The target is a cytochrome b5 heme-binding domain-containing protein from Galdieria: MSPPLPGYSLQEVKKHCSSNDAWIVVQGRVYDVTPFLDDHPGGEDVIIRVSGGDATEDFDGVGHSSLAWSMLESYLIGFLNTATP

The starting design is a 65-residue minibinder: MSAREKAIGNGFLAKILLMRIARMPGKREKAFEAIRAVDRITENPRLSPKEIVRRTVRAVPEAEQ

Co-folded model of the target and the binder:
């Protein structure tokens, strides 16, 4: 049995919206996508603009590439809190 | 993580951002075209990781024009 991953609030996720500390939420799962940053000009803008929030609608809308989706599982760091109002 | 995996991940993030652009008035068709182009770029085994990133990063501002 693996240890459970922590829960995060959206307020905590929102703090992680920089090129060296970037999180996204997809379908209630919190991912650290900081390692996806590339040094190419413009790459920082992409990661900053996409991070710090819930990307579920965007993810559902673009369709799922099985390769990118399977990669994302390796960067799961936790789940959104839904039980603690 | 390998350079290719990083480039594929960057392309995924670009697609997320492009989907947000697609929901803006007047941007939908260009943004969806860019999303499909990113898929072709990241799936092309002949492109280097640097070329993948360069092309996917540029797709965002081009879709916003």
């Amino acid at each position: 049995m693996s240890p459970p991953l922590p829960g995060y609030s959206l307020q905590e996720v929102k703090k992680h919206c920089s090129s060296n500390d970037a999180w996204i939420v997809v379908q209630g799962r919190v991912y650290d996508v900081t390692p996806f940053l590339d040094d190419h000009p413009g790459g920082e803008d992409v990661i900053i603009r996409v991070s710090g929030g819930d990307a579920t609608e965007d993810f559902d809308g673009v369709g799922h590439s099985s390769l990118a989706w399977s990669m994302l599982e390796s960067y799961l760091i936790g789940f959104l809190n839904t039980a603690t109002p | 993580m390998s350079a290719r995996e990083k480039a594929i991940g960057n392309g995924f993030l670009a697609k997320i951002l492009l989907m947000r652009i697609a929901r803006m008035p007047g941007k939908r068709e260009k943004a969806f075209e860019a999303i499909r182009a990113v898929d072709r770029i990241t799936e092309n085994p002949r492109l280097s990781p640097k070329e993948i990133v360069r092309r996917t990063v540029r797709a965002v501002p081009e879709a916003e024009q």

The site is a largely hydrophobic surface formed by target residues such as Phe36, Val46, Ile47, Val50, Phe59 and Leu72, with charged Arg49 and Asp58 alongside. The binder's first helix lay across it, presenting Phe12, Leu13, Ile16 and Leu17, while its third helix met the target around His40 and Gly42. All the structures and binding effects described here were predicted, not measured. Each mutant was built on the best design so far, called the template, which at first was the starting design.

The first mutant carried I8V/G9A/K15Y/R20L, and its predicted grip on the target was far looser. In the template, binder Arg20 formed a salt bridge with target Asp58 and a hydrogen bond to the backbone of Arg49, neither of which a leucine side chain can make. That is a plausible cause, but the mutant had no reliable pose and the other substitutions may have contributed.

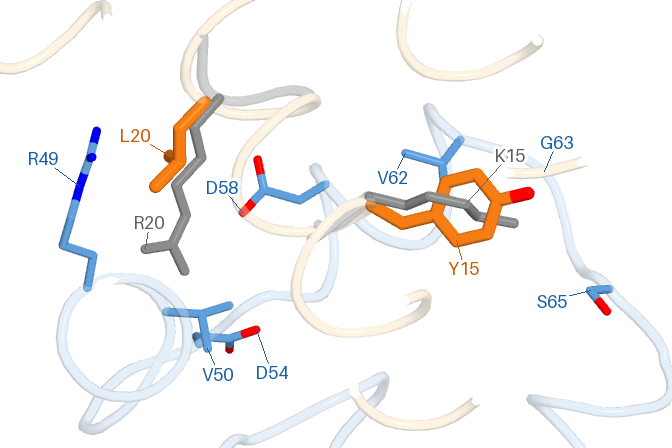
R20L and K15Y, laid onto the template's pose near target Arg49, Asp58 and Val62, with old side chains in gray, new ones in orange and target residues in blue. These views use one predicted model apiece and draw its polar contacts as dashes; the text follows the consensus of the predictions, so the two can differ.

L17Y/R20L/R40E/V57E was flagged for a large predicted loss of affinity, again without a dependable pose. Besides removing Arg20, it enlarged binder Leu17, which had rested on target Val46 and Arg49, and put a charge where binder Val57 had met Gly42. These effects could not be separated.

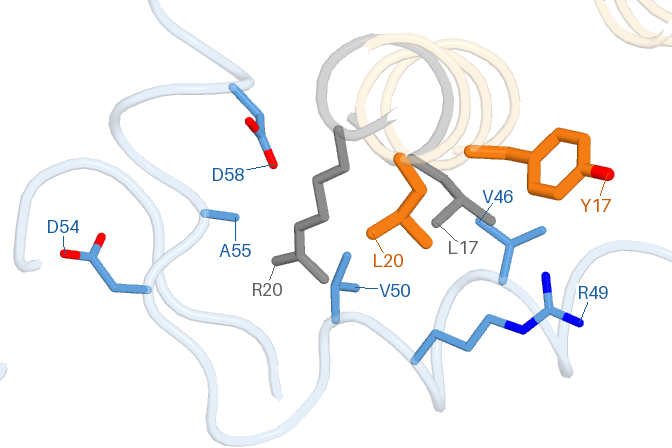
R20L and L17Y beside target Val46, Arg49 and Asp58.

According to the model, V53I likely had no effect on binding. On the third helix, the slightly larger isoleucine touched target Asp38 and His40 just as valine had. Binder Lys6 and Asn10 gained hydrogen bonds to the target backbone, but these brought no evident benefit, and the template stayed.

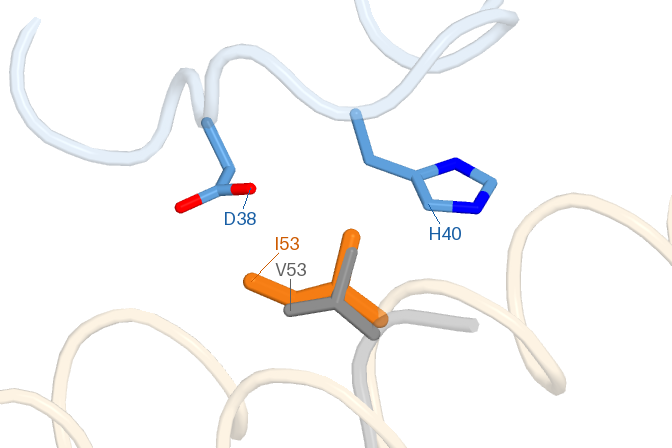
V53I next to target Asp38 and His40.

With I16M/R20H/I35D/R54N, the binder's modelled hold weakened sharply, and it could not be placed with confidence. Binder Ile16 had nestled against target Val50, Asp58 and Phe59, where methionine would present a different shape. Histidine at position 20 is shorter than arginine and mostly uncharged, so the salt bridge may also have suffered.

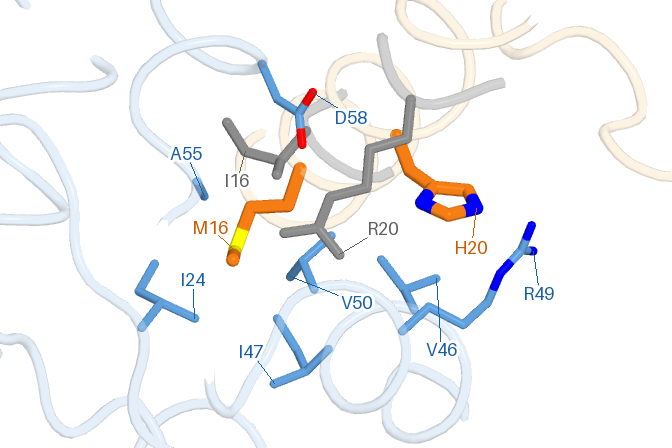
I16M and R20H among target Arg49, Val50 and Asp58.

For F12M, the forecast was little change in affinity, and it was not adopted. Binder Phe12 had contacted target Phe59, Ala68 and Leu72. Methionine kept those partners and also reached Phe36, suggesting that this hydrophobic patch did not require an aromatic ring.

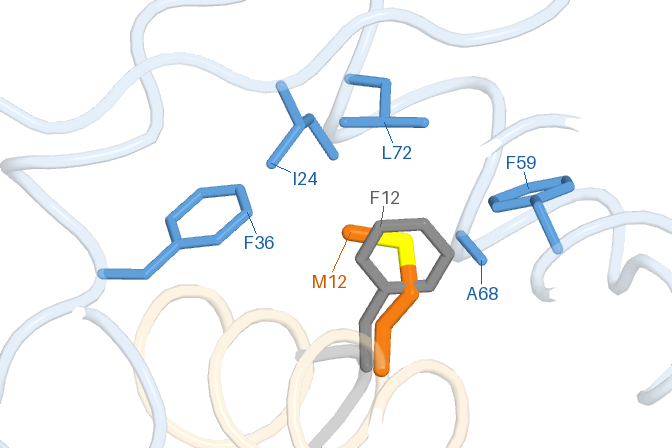
F12M with target Phe36, Phe59, Ala68 and Leu72.

L17F likely diminished binding, by the model's account. The ring still lay against target Arg49 but traded Val46 for Val50. Other contacts disappeared too: binder Ile8 with target Met71, binder Leu13 with Val50, and binder Arg54 with His40. The bulkier side chain may have shifted how the binder sat.

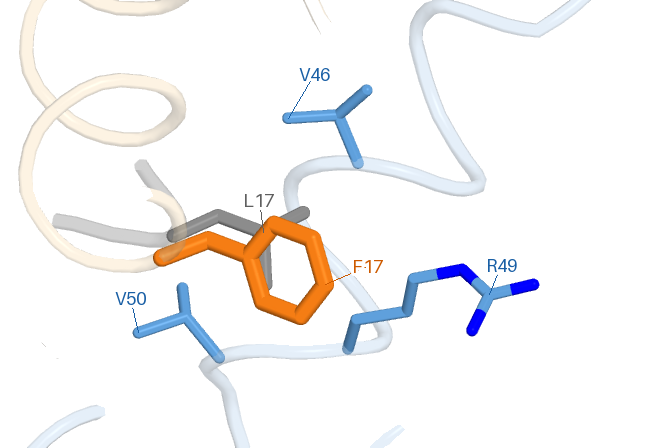
L17F beside target Val46, Arg49 and Val50.

Changing the binder by L13I loosened its predicted grip. Both side chains touched target Val33, Phe36, Ile47 and Val50, so the contacts do not explain the loss. Isoleucine branches closer to the backbone and is somewhat less comfortable in a helix, which may have mattered.

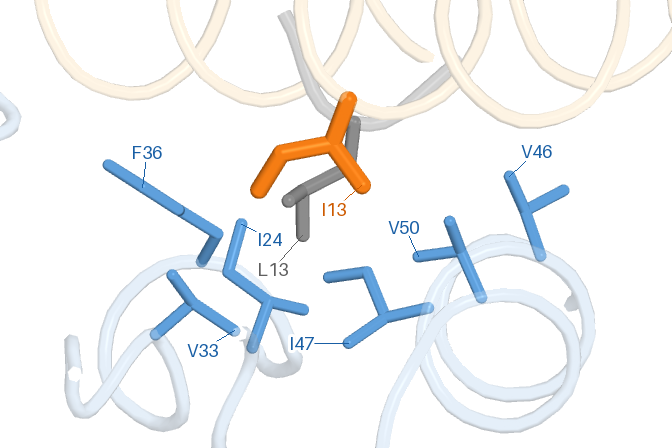
L13I among target Val33, Phe36, Ile47 and Val50.

L13R/A14V/K15E/R20Y drew a prediction of much lower affinity and gave no trustworthy pose. It put a charge at binder position 13, which had faced hydrophobic residues, reversed the charge of binder Lys15 beside target Val62, and removed Arg20. Every mutant lacking that arginine so far had fared badly, though none had changed it alone.

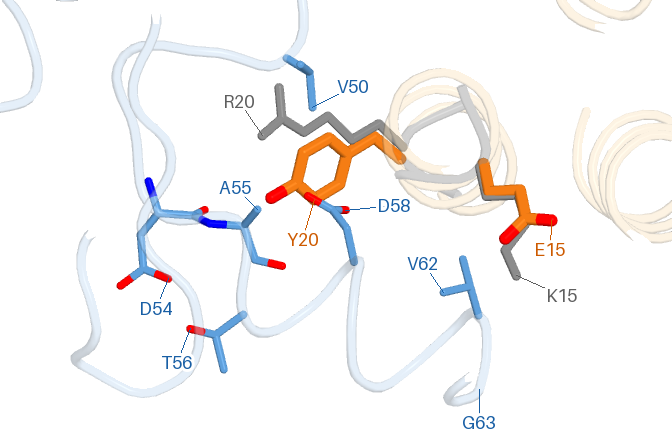
R20Y and K15E, laid onto the template's pose near target Val50, Asp58 and Val62.

The model suggested that N10Y/G11A/L17Y/V57D weakened binding. Binder Asn10 had only grazed target Phe36, whereas tyrosine reached His40, Gly43 and Ile47 and hydrogen-bonded to the Gly43 backbone. Binder Tyr17 added contact with target Val50 and a hydrogen bond to Arg49. Against this, binder Asp57 scarcely met target Gly42, and binder Met1, Leu13 and Val53 each lost a partner. New hydrogen bonds did not guarantee a better design.

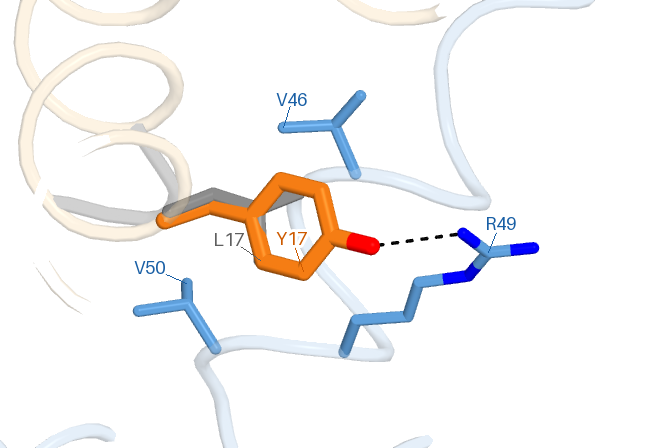
L17Y with target Val46, Arg49 and Val50.

After K6I/A14F/I16W/R23H, the computed grip was far weaker, with no convincing pose. Tryptophan may have been too large for the space binder Ile16 occupied, and histidine was unlikely to preserve the salt bridge from binder Arg23 to target Asp58. Neither idea was tested separately.

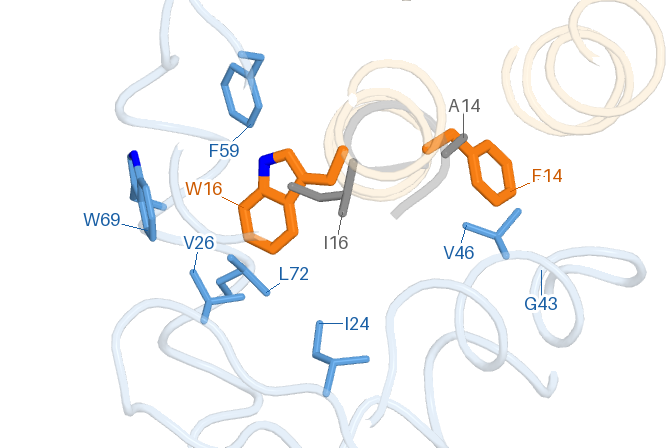
I16W and A14F near target Val46, Phe59 and Leu72.

E5P registered as probably neutral for predicted affinity, leaving the template in place. Proline touched target Met71 as glutamate had. It usually disrupts helices, but position 5 lies near the start of the first helix, where proline is more easily accommodated.

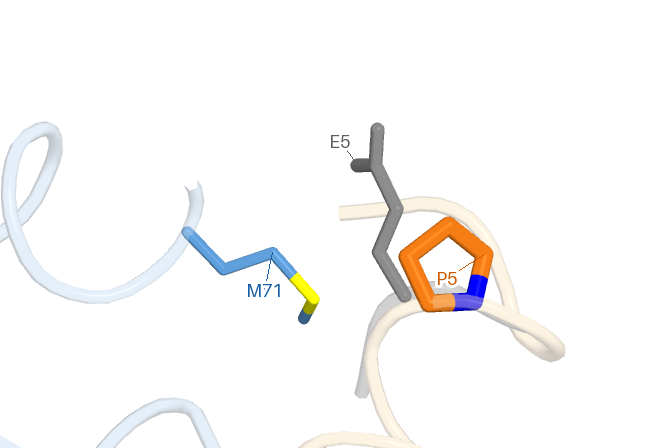
E5P beside target Met71.

By the calculation, A14G likely left binding about the same, and it was set aside too. Alanine and glycine both just brushed target Val46, so the binder's lost methyl group seems to have contributed little.

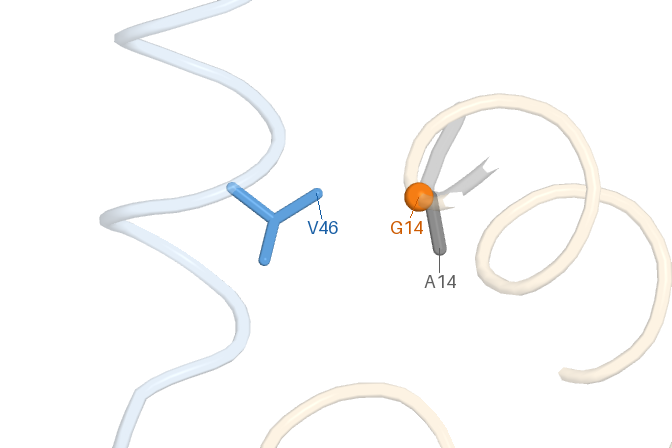
A14G near target Val46.

The substitutions E5V/L13I/L17Y/F32N slackened the binder's predicted hold. Binder Tyr17 again hydrogen-bonded to target Arg49, but binder Ile13 lacked leucine's contacts with Val33 and Val50, and binder Val5 hardly reached Met71. Position 32 made no lasting contact either way. The result agreed with the earlier single substitutions at 13 and 17, without showing which mattered here.

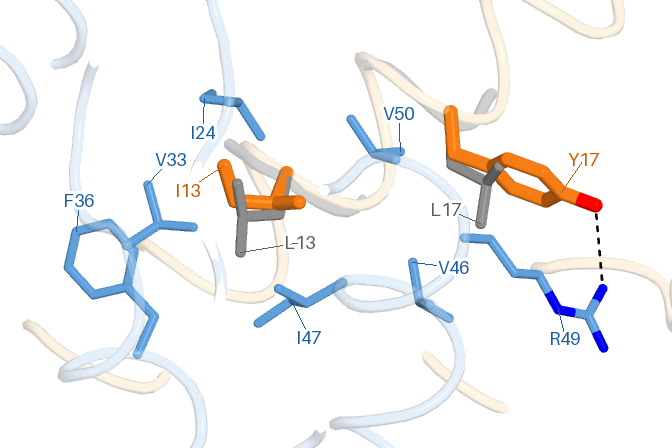
L13I and L17Y with target Phe36, Val46, Ile47 and Arg49.

L13Y/M19R/R23E/V53I was marked for a steep drop in expected affinity, and its pose was unresolved. Glutamate at binder position 23 could repel target Asp58, its former salt-bridge partner. Tyrosine might crowd position 13, and arginine replaced binder Met19, which had lain along target Asp58, Gly61 and Val62. Only V53I had been tolerated on its own.

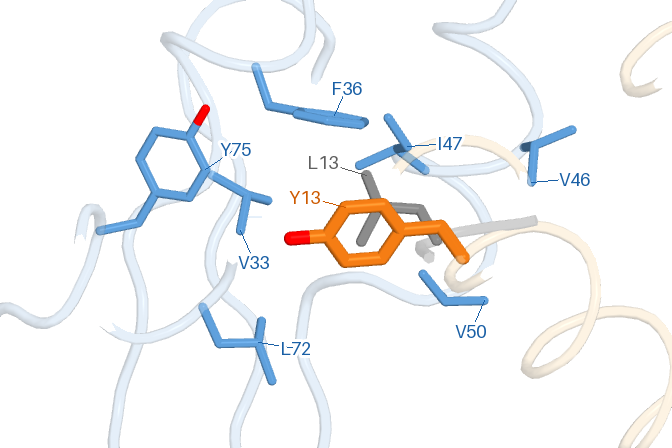
L13Y among target Val33, Phe36, Ile47 and Val50.

In the model, M1Q/N10F/L13A/P61R greatly enhanced binding, and this mutant became the template. Binder Phe10 settled against target Gly43, Val46 and Ile47, while the small Ala13 only skimmed Val46, Ile47 and Val50. Positions 10 and 13 are about a helical turn apart, so shrinking one may have made room for a ring at the other. The earlier Tyr10 mutant had kept Leu13, which fits this reading without proving it.

Binder Arg61 also made a hydrogen bond to the backbone of target Pro41, where the original proline had no steady contact. Binder Gln1 kept target Tyr75 but gave up Pro35 and Phe36. No substitution was isolated, so the gain belongs to the set.

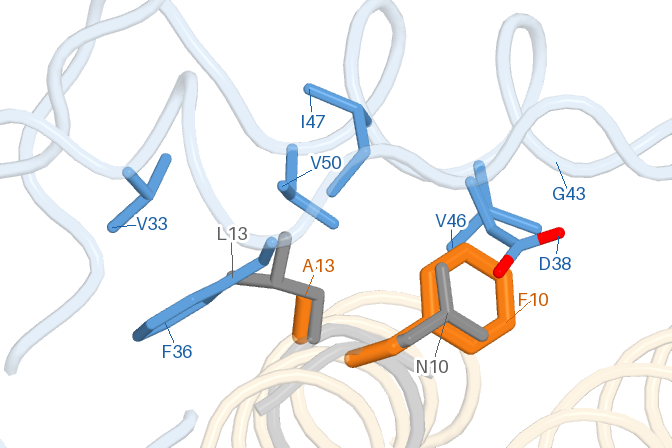
L13A and N10F with target Phe36, Gly43, Val46, Ile47 and Val50.

F12L tightened the new template's predicted grip and was carried forward in turn. Binder Leu12 retained target Phe59 and Leu72 and added His64 and Met71, although binder Glu5 lost its packing against Met71 and binder Val57 against His40. Leucine's compact, branched shape may have fitted this patch better than the flat ring. Methionine had brought no gain here, but it was tried on the earlier template.

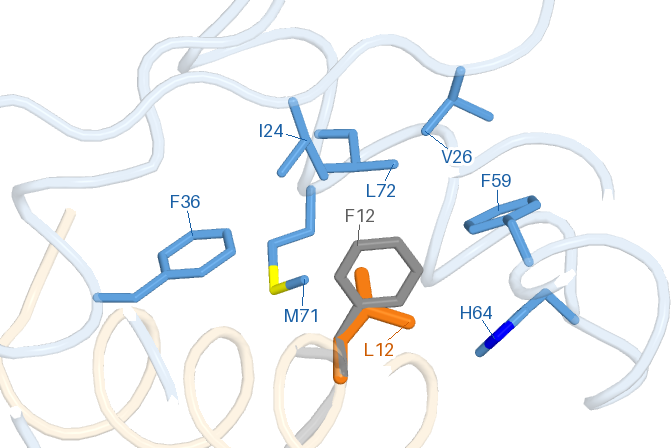
F12L with target Phe59, His64, Met71 and Leu72.

I16G raised a flag for a large loss of predicted affinity. Binder Ile16 had packed against target Val50, Asp58 and Phe59, while glycine made only faint contact with the latter pair. Binder Phe10 also lost target Leu37. Removing the side chain probably left a gap in the interface and made the helix less stable.

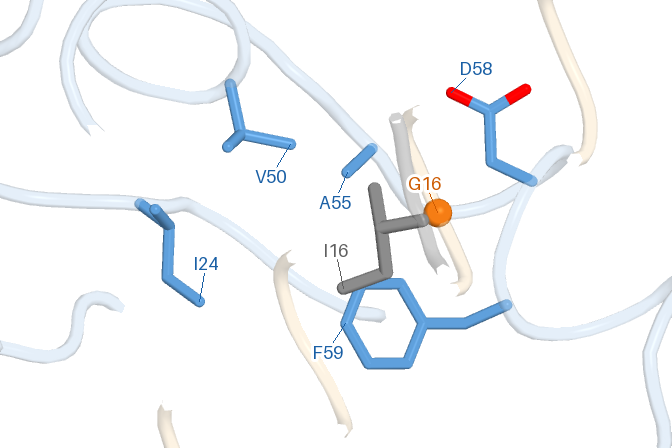
I16G near target Val50, Asp58 and Phe59.

The model indicated that E5L likely reduced binding, so the template was kept. Like glutamate, leucine made only marginal contact with target Met71. Binder Phe10 lost target Leu37, while binder Val53 and Arg54 picked up Asp38 and His40. These small shifts offer no clear explanation, but extra hydrophobicity at this edge did not help.

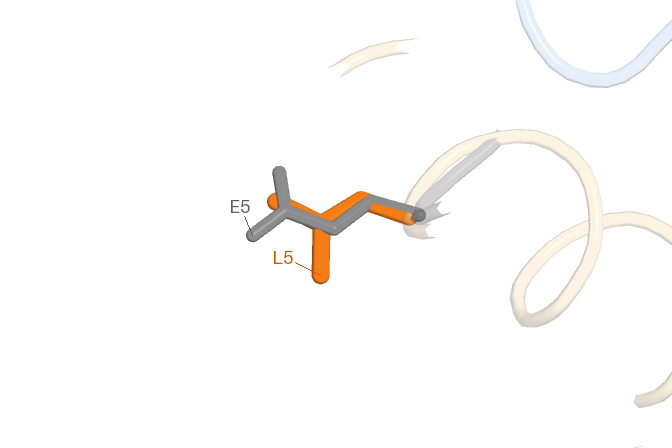
E5L, with no target residue close enough to be drawn.

The best design overall combined M1Q/N10F/L13A/P61R with F12L, and was predicted to bind far better than the start, with a confidently modelled interface: QSAREKAIGFGLAAKILLMRIARMPGKREKAFEAIRAVDRITENPRLSPKEIVRRTVRAVREAEQ

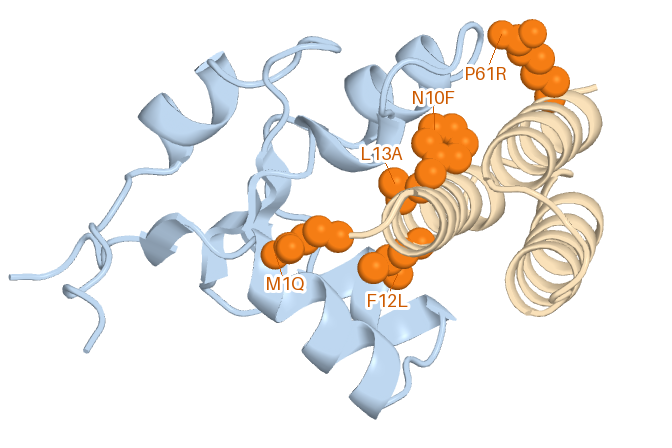
The final complex, with the target in pale blue, the binder in pale orange and the side chains that differ from the start as orange spheres.

The predictions favor a binder whose first helix lays well-fitted hydrophobic side chains across this target. Position 16 wants a side chain like isoleucine against target Val50 and Phe59. Leucine suits position 12, against target Phe59, His64, Met71 and Leu72, and position 17, against Val46 and Arg49. Phenylalanine at 10, covering target Phe36, Leu37, Gly43, Val46 and Ile47, was favored together with alanine at 13, though only as part of a larger set.

The models also support keeping arginines at binder positions 20 and 23, which in the final design paired with target Asp58, with Arg23 reaching Glu57 as well. Every mutant replacing either one fared far worse, although all carried other substitutions. The third helix added support, with binder Val53 on target His40, Val57 on Gly42, and Glu64 in a salt bridge with Arg49.

The clearest things to avoid, on these predictions, are glycine at binder position 16, phenylalanine at 17, isoleucine at 13 and leucine at 5. Tyrosine at 17, large or charged residues at 13 and acidic residues at 57 appeared only in losing combinations, which is weaker evidence but still a reason for caution.